# Reading a nanobody's interface with a bacterial DUF2171 domain

The surface this nanobody covers combines a histidine- and glycine-bearing loop, a polar threonine and arginine pair, and a largely hydrophobic stretch near the end of the chain. It belongs to a bacterial DUF2171 domain-containing protein. Every structure and outcome described here comes from computation, and none from an experiment.

Target sequence: MATKNFHTVSDEHGGVNVGTKFKMIKDHKEVQGILSEGVEVILDSIVHFPTRYCLKDDIGRIWTVPIHSVIPIPE

Starting nanobody: EVQLVESGGGVVQPGGSLRLSCVASRITVSKVNMAWYRQTPGNQRDWLATIETGGATEYADSVKGRFTVSRDNAKNTVYLQMNSLRPEDTALYYCRDLFRNYWGQGTLVTVSS

Modelled complex:
Amino acid sequence: MATKNFHTVSDEHGGVNVGTKFKMIKDHKEVQGILSEGVEVILDSIVHFPTRYCLKDDIGRIWTVPIHSVIPIPE
Amino acid sequence: EVQLVESGGGVVQPGGSLRLSCVASRITVSKVNMAWYRQTPGNQRDWLATIETGGATEYADSVKGRFTVSRDNAKNTVYLQMNSLRPEDTALYYCRDLFRNYWGQGTLVTVSS
């Protein structure tokens, strides 16, 4: 039996911190709509099991995105 | 400066196997999320597999069941074991440090009869 699905939230994972600016490198679909390739977003939180980035767009919506679907924007 | 060096590419027949290596320097591979990608001419790099700091792995549907990502912390190396290779797997394969967005130079895999 697999362990219970347990959603752990963190501020940091593998060196990536909340507040990091990312750019989408592919379209991401959710029930709420599409977060399009090229859109800039900000890391709001990191959730686990599985690991996903919760990204905030410019109108405050939160998207739950696989970590390979973004690239960091240099400061 | 972070360096990632891929190796292990070559020419294989369909159905064959290869193991790619990504040797890292100036980072500890167990402390960052690492991924493998591949690229064909004229296309963007496609994500294949991720290995996270805690050891969790994830795969693209196109390779799940055929490819396995792993790491050897003592050698500071990430591997991609590729089985049941198909002609569409022909590509330049890259490893990537997801933390700093560093990439290696790539290693070429050619699958042809």
């Amino acid at each position: 039996m697999a362990t219970k699905n347990f959603h752990t939230v963190s501020d940091e994972h593998g060196g990536v911190n909340v507040g990091t600016k990312f750019k989408m490198i592919k379209d991401h679909k959710e029930v709420q709509g599409i977060l399009s390739e090229g859109v800039e977003v900000i890391l709001d939180s990191i959730v686990h099991f599985p690991t996903r980035y919760c990204l905030k767009d410019d109108i405050g919506r939160i998207w739950t995105v696989p970590i390979h679907s973004v690239i960091p924007i240099p400061e | 400066e972070v360096q990632l060096v891929e190796s292990g590419g070559g020419v294989v027949q369909p159905g064959g196997s290869l193991r790619l290596s990504c040797v890292a320097s100036r980072i500890t591979v167990s402390k960052v999320n690492m991924a493998w990608y591949r690229q064909t001419p004229g296309n963007q790099r496609d994500w294949l597999a991720t290995i996270e700091t805690g050891g969790a792995t994830e795969y693209a549907d196109s390779v799940k069941g055929r490819f396995t990502v792993s790491r050897d912390n003592a050698k500071n190396t990430v591997y991609l074991q590729m089985n049941s290779l198909r002609p569409e797997d022909t590509a330049l394969y890259y490893c990537r440090d997801l933390f700093r967005n560093y990439w290696g130079q790539g290693t070429l895999v050619t699958v042809s009869s």

Residues are numbered sequentially along each chain, without an antibody numbering scheme. In the starting model, the nanobody's CDR1 and CDR2 loops meet target His13, Thr51, Arg52 and Ile67, while framework residues Tyr37 and Trp47 meet target His68. CDR3 reaches from target Gly15 and Val16 across Ile67 to the strand holding Val70, Ile71 and Pro72. All changes are made in the binder, and each trial is compared with the best design so far.

## CDR3 and the target's C-terminal stretch

Do Val32→Leu and Asn101→Tyr together make the nanobody bind the target better?

Prediction: No, binding stays about the same, and the starting design is kept. In CDR1, Val32 only grazes target Gly14, and leucine makes no lasting contact. In CDR3, Asn101 rests on target Ile71 and Pro72, and the longer tyrosine also reaches Pro74. Elsewhere, binder Gln44 gains contact with target Glu37 and binder Arg96 with Ile71, while binder Glu52 loses its packing on Thr51 and Phe99 its packing on Gly15. The gains and losses may simply cancel.

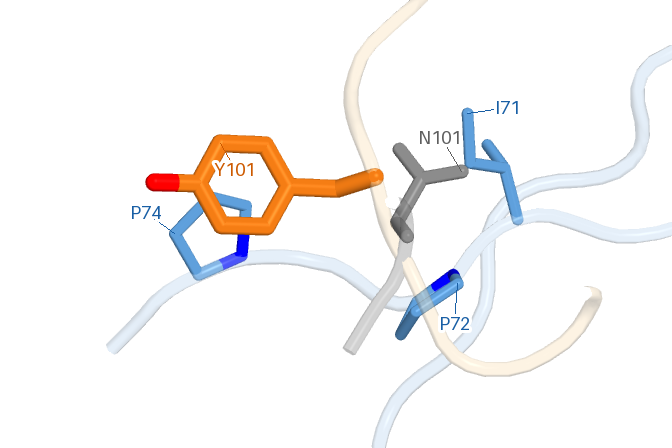
Asn101→Tyr beside target Ile71, Pro72 and Pro74, with the old side chain in gray, the new one in orange and target residues in blue. The close-ups each come from a single predicted structure, whose polar contacts are dashed; the text counts only contacts that most of the models share.

Does Leu98→Gln make this a better binder?

Prediction: No, a far worse one. Leu98 in CDR3 packs against target Ile67, one hydrocarbon side chain on another. With glutamine there, the nanobody has no reliable modelled position on the target. A polar amide is probably a poor partner for isoleucine, since it gives up water without receiving hydrogen bonds in return. The starting design stays.

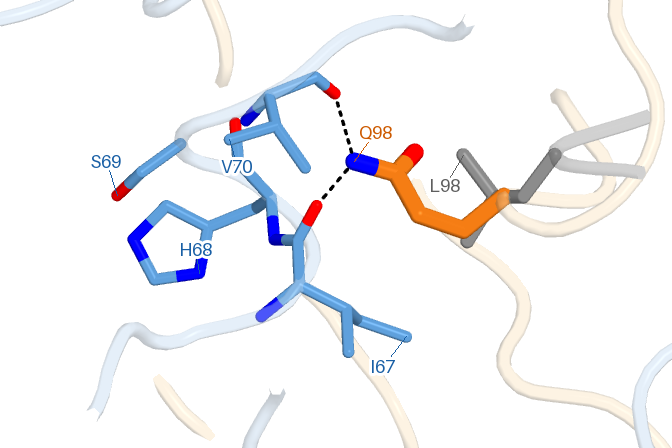
Leu98→Gln with target Ile67, His68, Ser69 and Val70.

Suppose Arg96→Ser were present. Would the nanobody become a poorer binder?

Prediction: Yes, a poorer one, so the change is dropped. Arg96 extends from CDR3 to hydrogen-bond with the backbone of target Val70, whereas serine makes no steady contact. Arginine carries its hydrogen-bond donors at the end of a long chain, and serine is likely too short to span the gap.

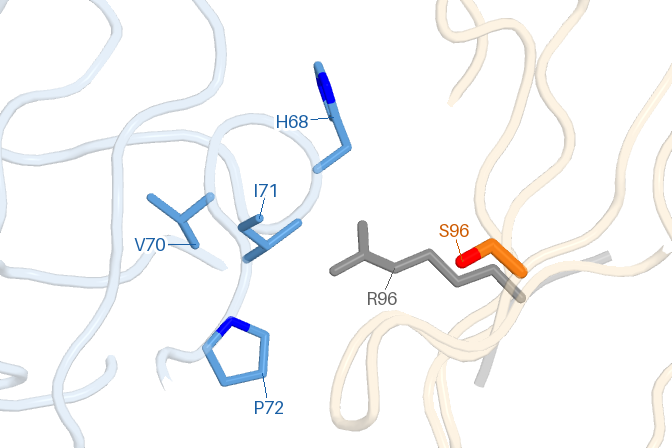
Arg96→Ser with target His68, Val70, Ile71 and Pro72.

Would swapping the best design so far for the Leu98→Tyr variant improve our hit?

Prediction: No, it is a large setback, and the starting design remains. Where leucine sits against target Ile67, tyrosine leaves the binding arrangement uncertain. Tyrosine offers plenty of nonpolar surface, but it is bigger, flatter and tipped with a hydroxyl. Together with the glutamine result, this suggests that the site wants leucine's shape as well as its hydrophobicity.

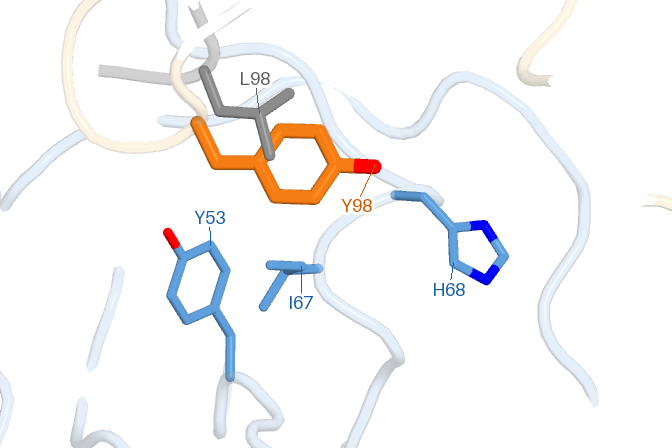
Leu98→Tyr with target Tyr53, Ile67 and His68.

## CDR2, its neighbors and the patch around target His13 and Thr51

Is the combined effect of Gly54→Asp and Ala56→Asn on affinity enhancing, neutral or detrimental?

Prediction: Enhancing, and both changes are carried forward. Neither original CDR2 residue has a steady contact with the target. Asp54 has none either, while Asn56 just brushes target Thr51, and binder Glu52 gains packing on target Ile67. These small differences explain little. The new residues may settle the loop in a useful shape, but neither can be credited separately.

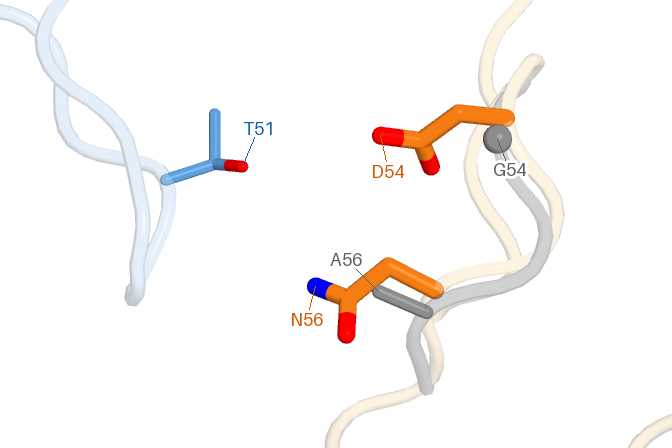
Gly54→Asp and Ala56→Asn near target Thr51.

Is it correct that a variant with Glu52→Phe and Leu98→Val outperforms the best design so far?

Prediction: Incorrect; it underperforms by a wide margin and is set aside. Binder Glu52 hydrogen-bonds to target His13 and Thr51 and packs against both, as well as Ile67. Leu98 also leans on Ile67. The variant yields no trustworthy complex. Phenylalanine cannot replace the glutamate's hydrogen bonds, and valine has less reach than leucine, so either change could be responsible.

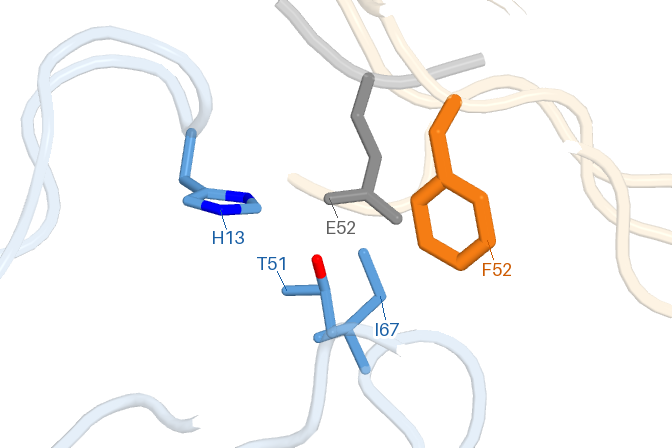
Glu52→Phe with target His13, Thr51 and Ile67.

Do Thr53→Asn and Glu58→Val make the nanobody bind better?

Prediction: No, it binds much worse, and neither change is kept. Binder Thr53 lies lightly against target His13 and Gly14, and Glu58 forms a salt bridge with target Arg52. After the changes, the model cannot place the nanobody with confidence. Valine has no charge to pair with arginine, which makes the lost salt bridge a plausible cause, though Asn53 may contribute.

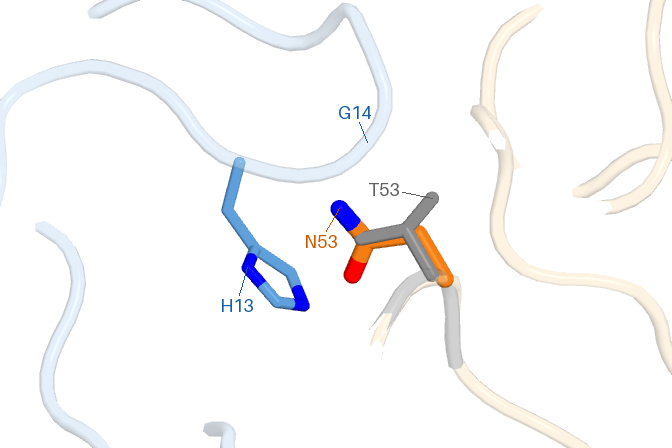
Thr53→Asn with target His13 and Gly14.

Do Thr50→Asn and Glu52→Leu make this a better binder?

Prediction: No, a far worse one, and the best design so far stands. Binder Thr50 has only glancing contact with target Ile67 and His68, while Glu52 bonds to His13 and Thr51. No dependable binding position emerges for the variant. Leucine is close to glutamate in size but its side chain cannot hydrogen-bond, which hints that filling the space is not enough. The share due to Asn50 is unknown.

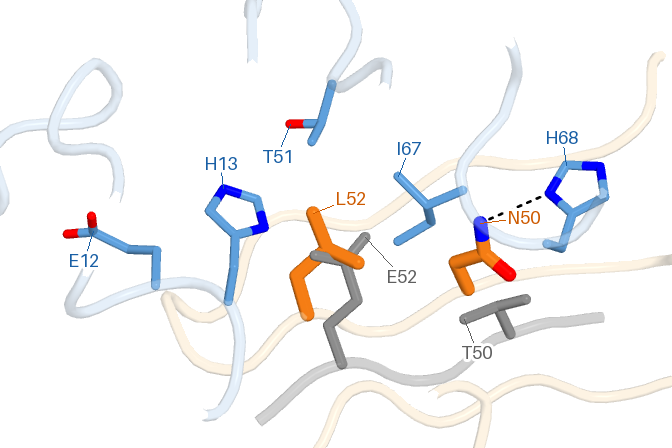
Thr50→Asn and Glu52→Leu with target Glu12, His13, Thr51, Ile67 and His68.

Suppose Thr50→Asn and Arg96→Val were present. Would the nanobody become a poorer binder?

Prediction: Yes, a much poorer one, so both are discarded. Asn50 skims target Ile67 and His68 just as threonine does. In the best design so far, Arg96 hydrogen-bonds to the backbone of target His68 and Val70, and valine loses steady contact altogether. Binder Phe99 gains packing on target Pro72, evidently without making up the difference. The result fits the earlier loss with serine at position 96, although Asn50 may add to it.

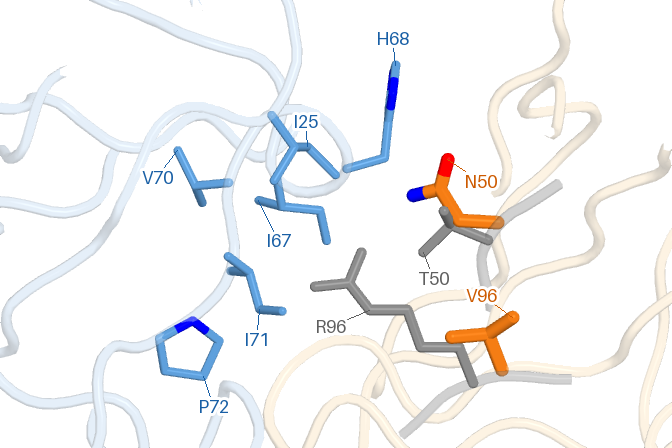
Thr50→Asn and Arg96→Val with target Ile25, Ile67, His68, Val70, Ile71 and Pro72.

Would swapping the best design so far for the Asn56→Asp variant improve our hit?

Prediction: No, it is a major setback, and Asn56 stays. Asparagine's faint contact with target Thr51 disappears with aspartate, which seems too little to account for the drop. The two side chains have nearly the same shape, but aspartate trades a hydrogen-bond donor for a negative charge. That charge may be unwelcome in a loop already carrying Glu52, Asp54 and Glu58.

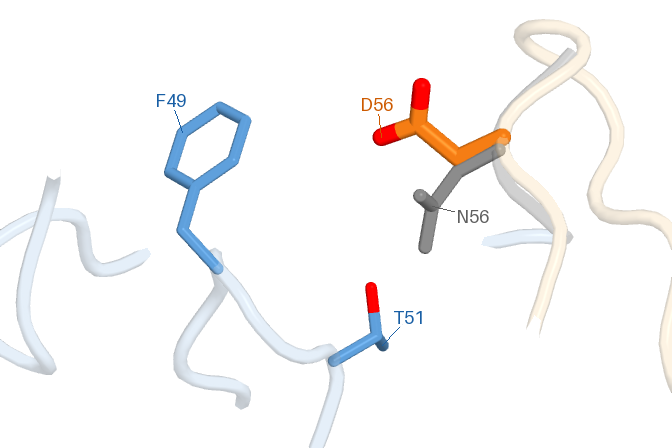
Asn56→Asp with target Phe49 and Thr51.

Is the combined effect of Asn33→Leu and Glu52→Arg on affinity enhancing, neutral or detrimental?

Prediction: Strongly detrimental, and neither is adopted. Asn33 in CDR1 hydrogen-bonds to target His13 and packs on Ile67, and Glu52 bonds to the same histidine and to Thr51. The variant has no convincing docked arrangement. Leucine removes one of the histidine's polar partners, and arginine replaces the other with a longer, oppositely charged group. Disrupting this network is a likely cause, but the two effects cannot be separated.

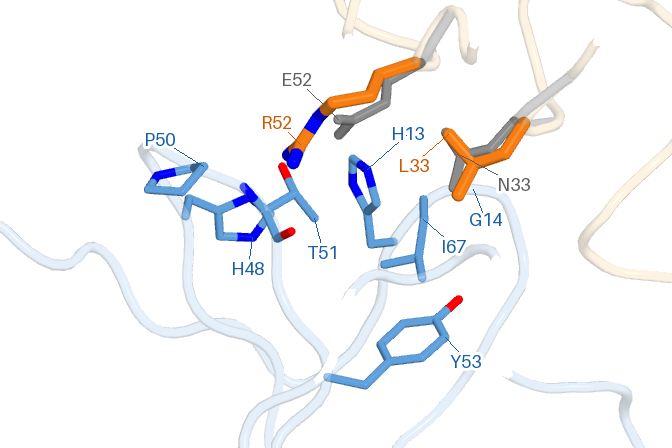
Asn33→Leu and Glu52→Arg, laid onto the earlier design's pose, with target residues including His13, Gly14, Thr51 and Ile67.

## The target's glycine loop and Ile71 strand

Is it correct that a variant with Asn56→Thr and Phe99→Ile outperforms the best design so far?

Prediction: Incorrect; it falls far short and is not kept. Thr56 lacks asparagine's light touch on target Thr51. In CDR3, Phe99 packs on target Gly15 and Val16, whereas isoleucine shifts to Gly14 and Val16. Both new side chains branch right beside the backbone, which could constrain their loops, but the contacts do not show which change matters more.

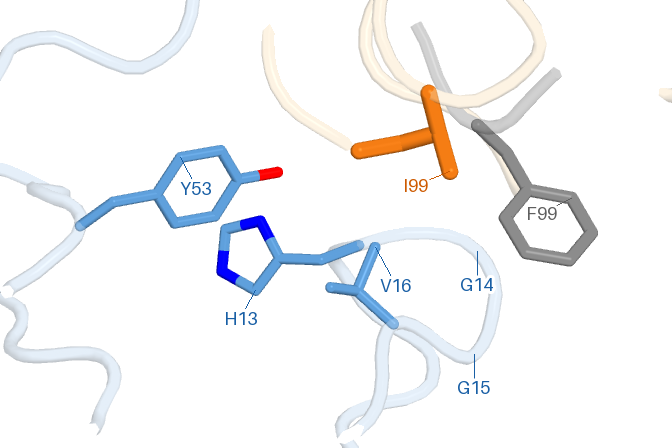
Phe99→Ile with target His13, Gly14, Gly15, Val16 and Tyr53.

Does Phe99→Leu make the nanobody bind the target better?

Prediction: Yes, binding goes up, and Leu99 joins the best design so far. Leucine packs on target Gly15 and Val16, just as phenylalanine does, so the gain involves no new partner. Glycine has no side chain and lets a neighbor approach the backbone closely. A smaller, more flexible side chain may fit there more snugly than a rigid ring. Isoleucine branches differently and sat differently, though its trial also changed position 56.

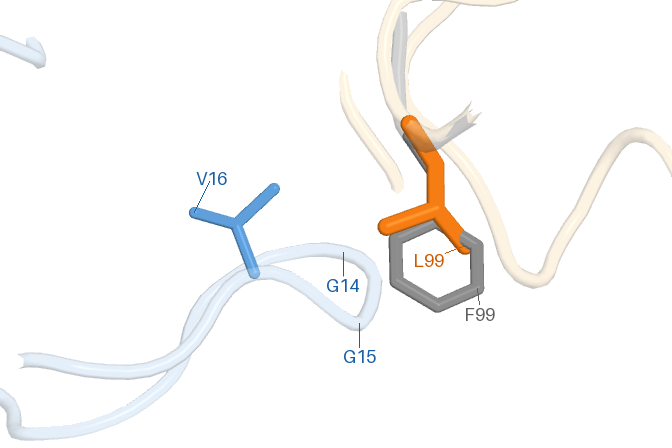
Phe99→Leu with target Gly14, Gly15 and Val16.

Does Asn101→Tyr on its own make this a better binder?

Prediction: No, a worse one, and Asn101 is retained. Asparagine here packs on target Ile71, and tyrosine adds Pro74. Binder Gln44 also gains a hydrogen bond to target Glu37, but Arg96 loses its bond to the backbone of target His68. The ring may nudge the nanobody toward the edge of the site at the expense of more central contacts. That would also fit the first trial, where tyrosine, paired with Leu32, traded contacts for no net gain.

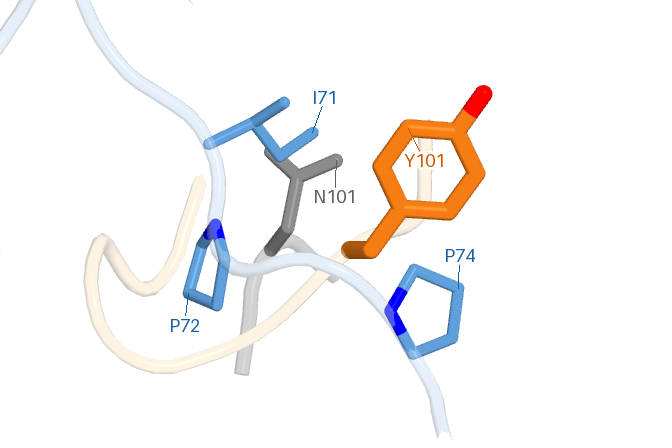
Asn101→Tyr with target Ile71, Pro72 and Pro74.

Suppose Glu52→Asn and Arg96→Pro were present. Would the nanobody become a poorer binder?

Prediction: Yes, a far poorer one, and both are left out. Glu52 bonds to target His13 and Thr51, and Arg96 to the backbone of His68 and Val70. Without them, the model finds no secure placement. Asparagine is polar but shorter than glutamate and uncharged, while proline cannot donate hydrogen bonds and restricts the backbone. Either could undo the fit.

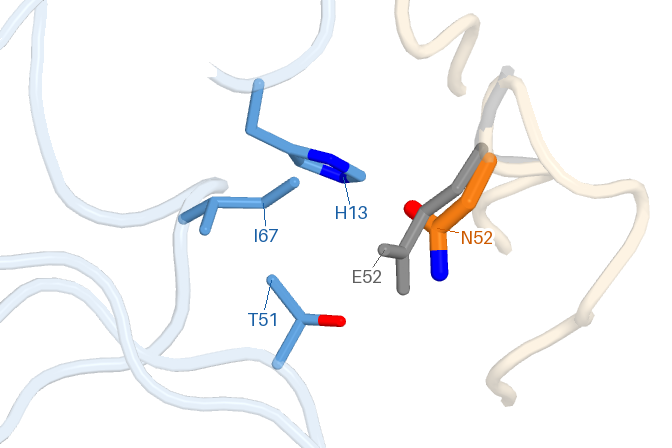
Glu52→Asn, laid onto the earlier design's pose, with target His13, Thr51 and Ile67.

Would swapping the best design so far for a variant with Thr53→Val and Asn101→Asp improve our hit?

Prediction: Yes, it is an improvement, and both changes are carried forward. Binder Thr53 only skirts target His13 and Gly14, whereas valine packs on Gly14. Replacing a hydroxyl with a methyl group may allow closer nonpolar contact. Asp101 packs on target Ile71 as asparagine does, keeping the size while adding a charge. The visible difference is at position 53, but the credit belongs to the pair.

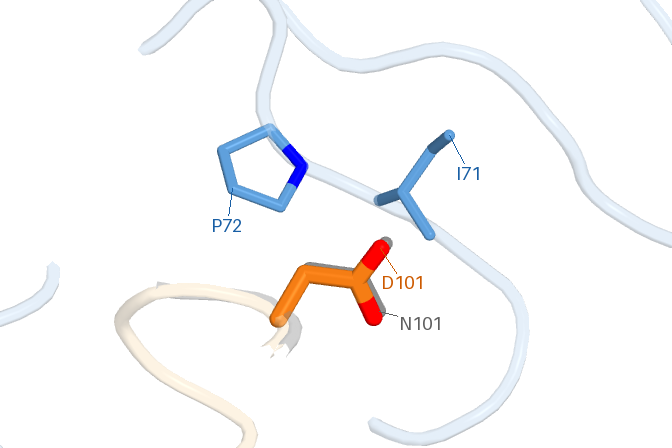
Asn101→Asp with target Ile71 and Pro72.

## The whole interface

The best design overall carries Thr53→Val, Gly54→Asp, Ala56→Asn, Phe99→Leu and Asn101→Asp. It is predicted to bind far better than the starting nanobody, and its interface is modelled with confidence.

Final nanobody: EVQLVESGGGVVQPGGSLRLSCVASRITVSKVNMAWYRQTPGNQRDWLATIEVDGNTEYADSVKGRFTVSRDNAKNTVYLQMNSLRPEDTALYYCRDLLRDYWGQGTLVTVSS

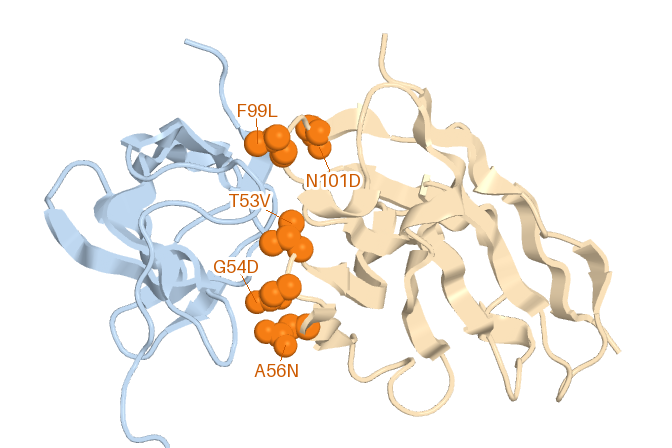
The whole final complex, with the target in pale blue, the binder in pale orange and side chains that differ from the start as orange spheres.

The predictions favor a binder that meets the target's polar groups with partners of the right reach. Binder Asn33 and Glu52 hydrogen-bond to target His13, Glu52 also bonds to Thr51, and Glu58 pairs with target Arg52. These binder positions were changed only alongside others, so their individual importance is inferred. Arg96 supplies a long donor for the backbone of target His68 and Val70, while the unchanged Tyr37 and Trp47 also hold His68.

For the nonpolar contacts, the predictions favor medium-sized aliphatic side chains: Leu98 on target Ile67 and His68, and Leu99 on Gly15 and Val16. Val53 against target Gly14 and Asp101 against Ile71 are favored as a pair, as are Asp54 and Asn56 in CDR2.

They argue against glutamine or tyrosine at binder position 98, a short side chain at 96, aspartate at 56 alongside Asp54, and tyrosine at 101. Every variant that replaces Glu52 or Glu58 is also predicted to bind far worse, so the polar network is best left intact.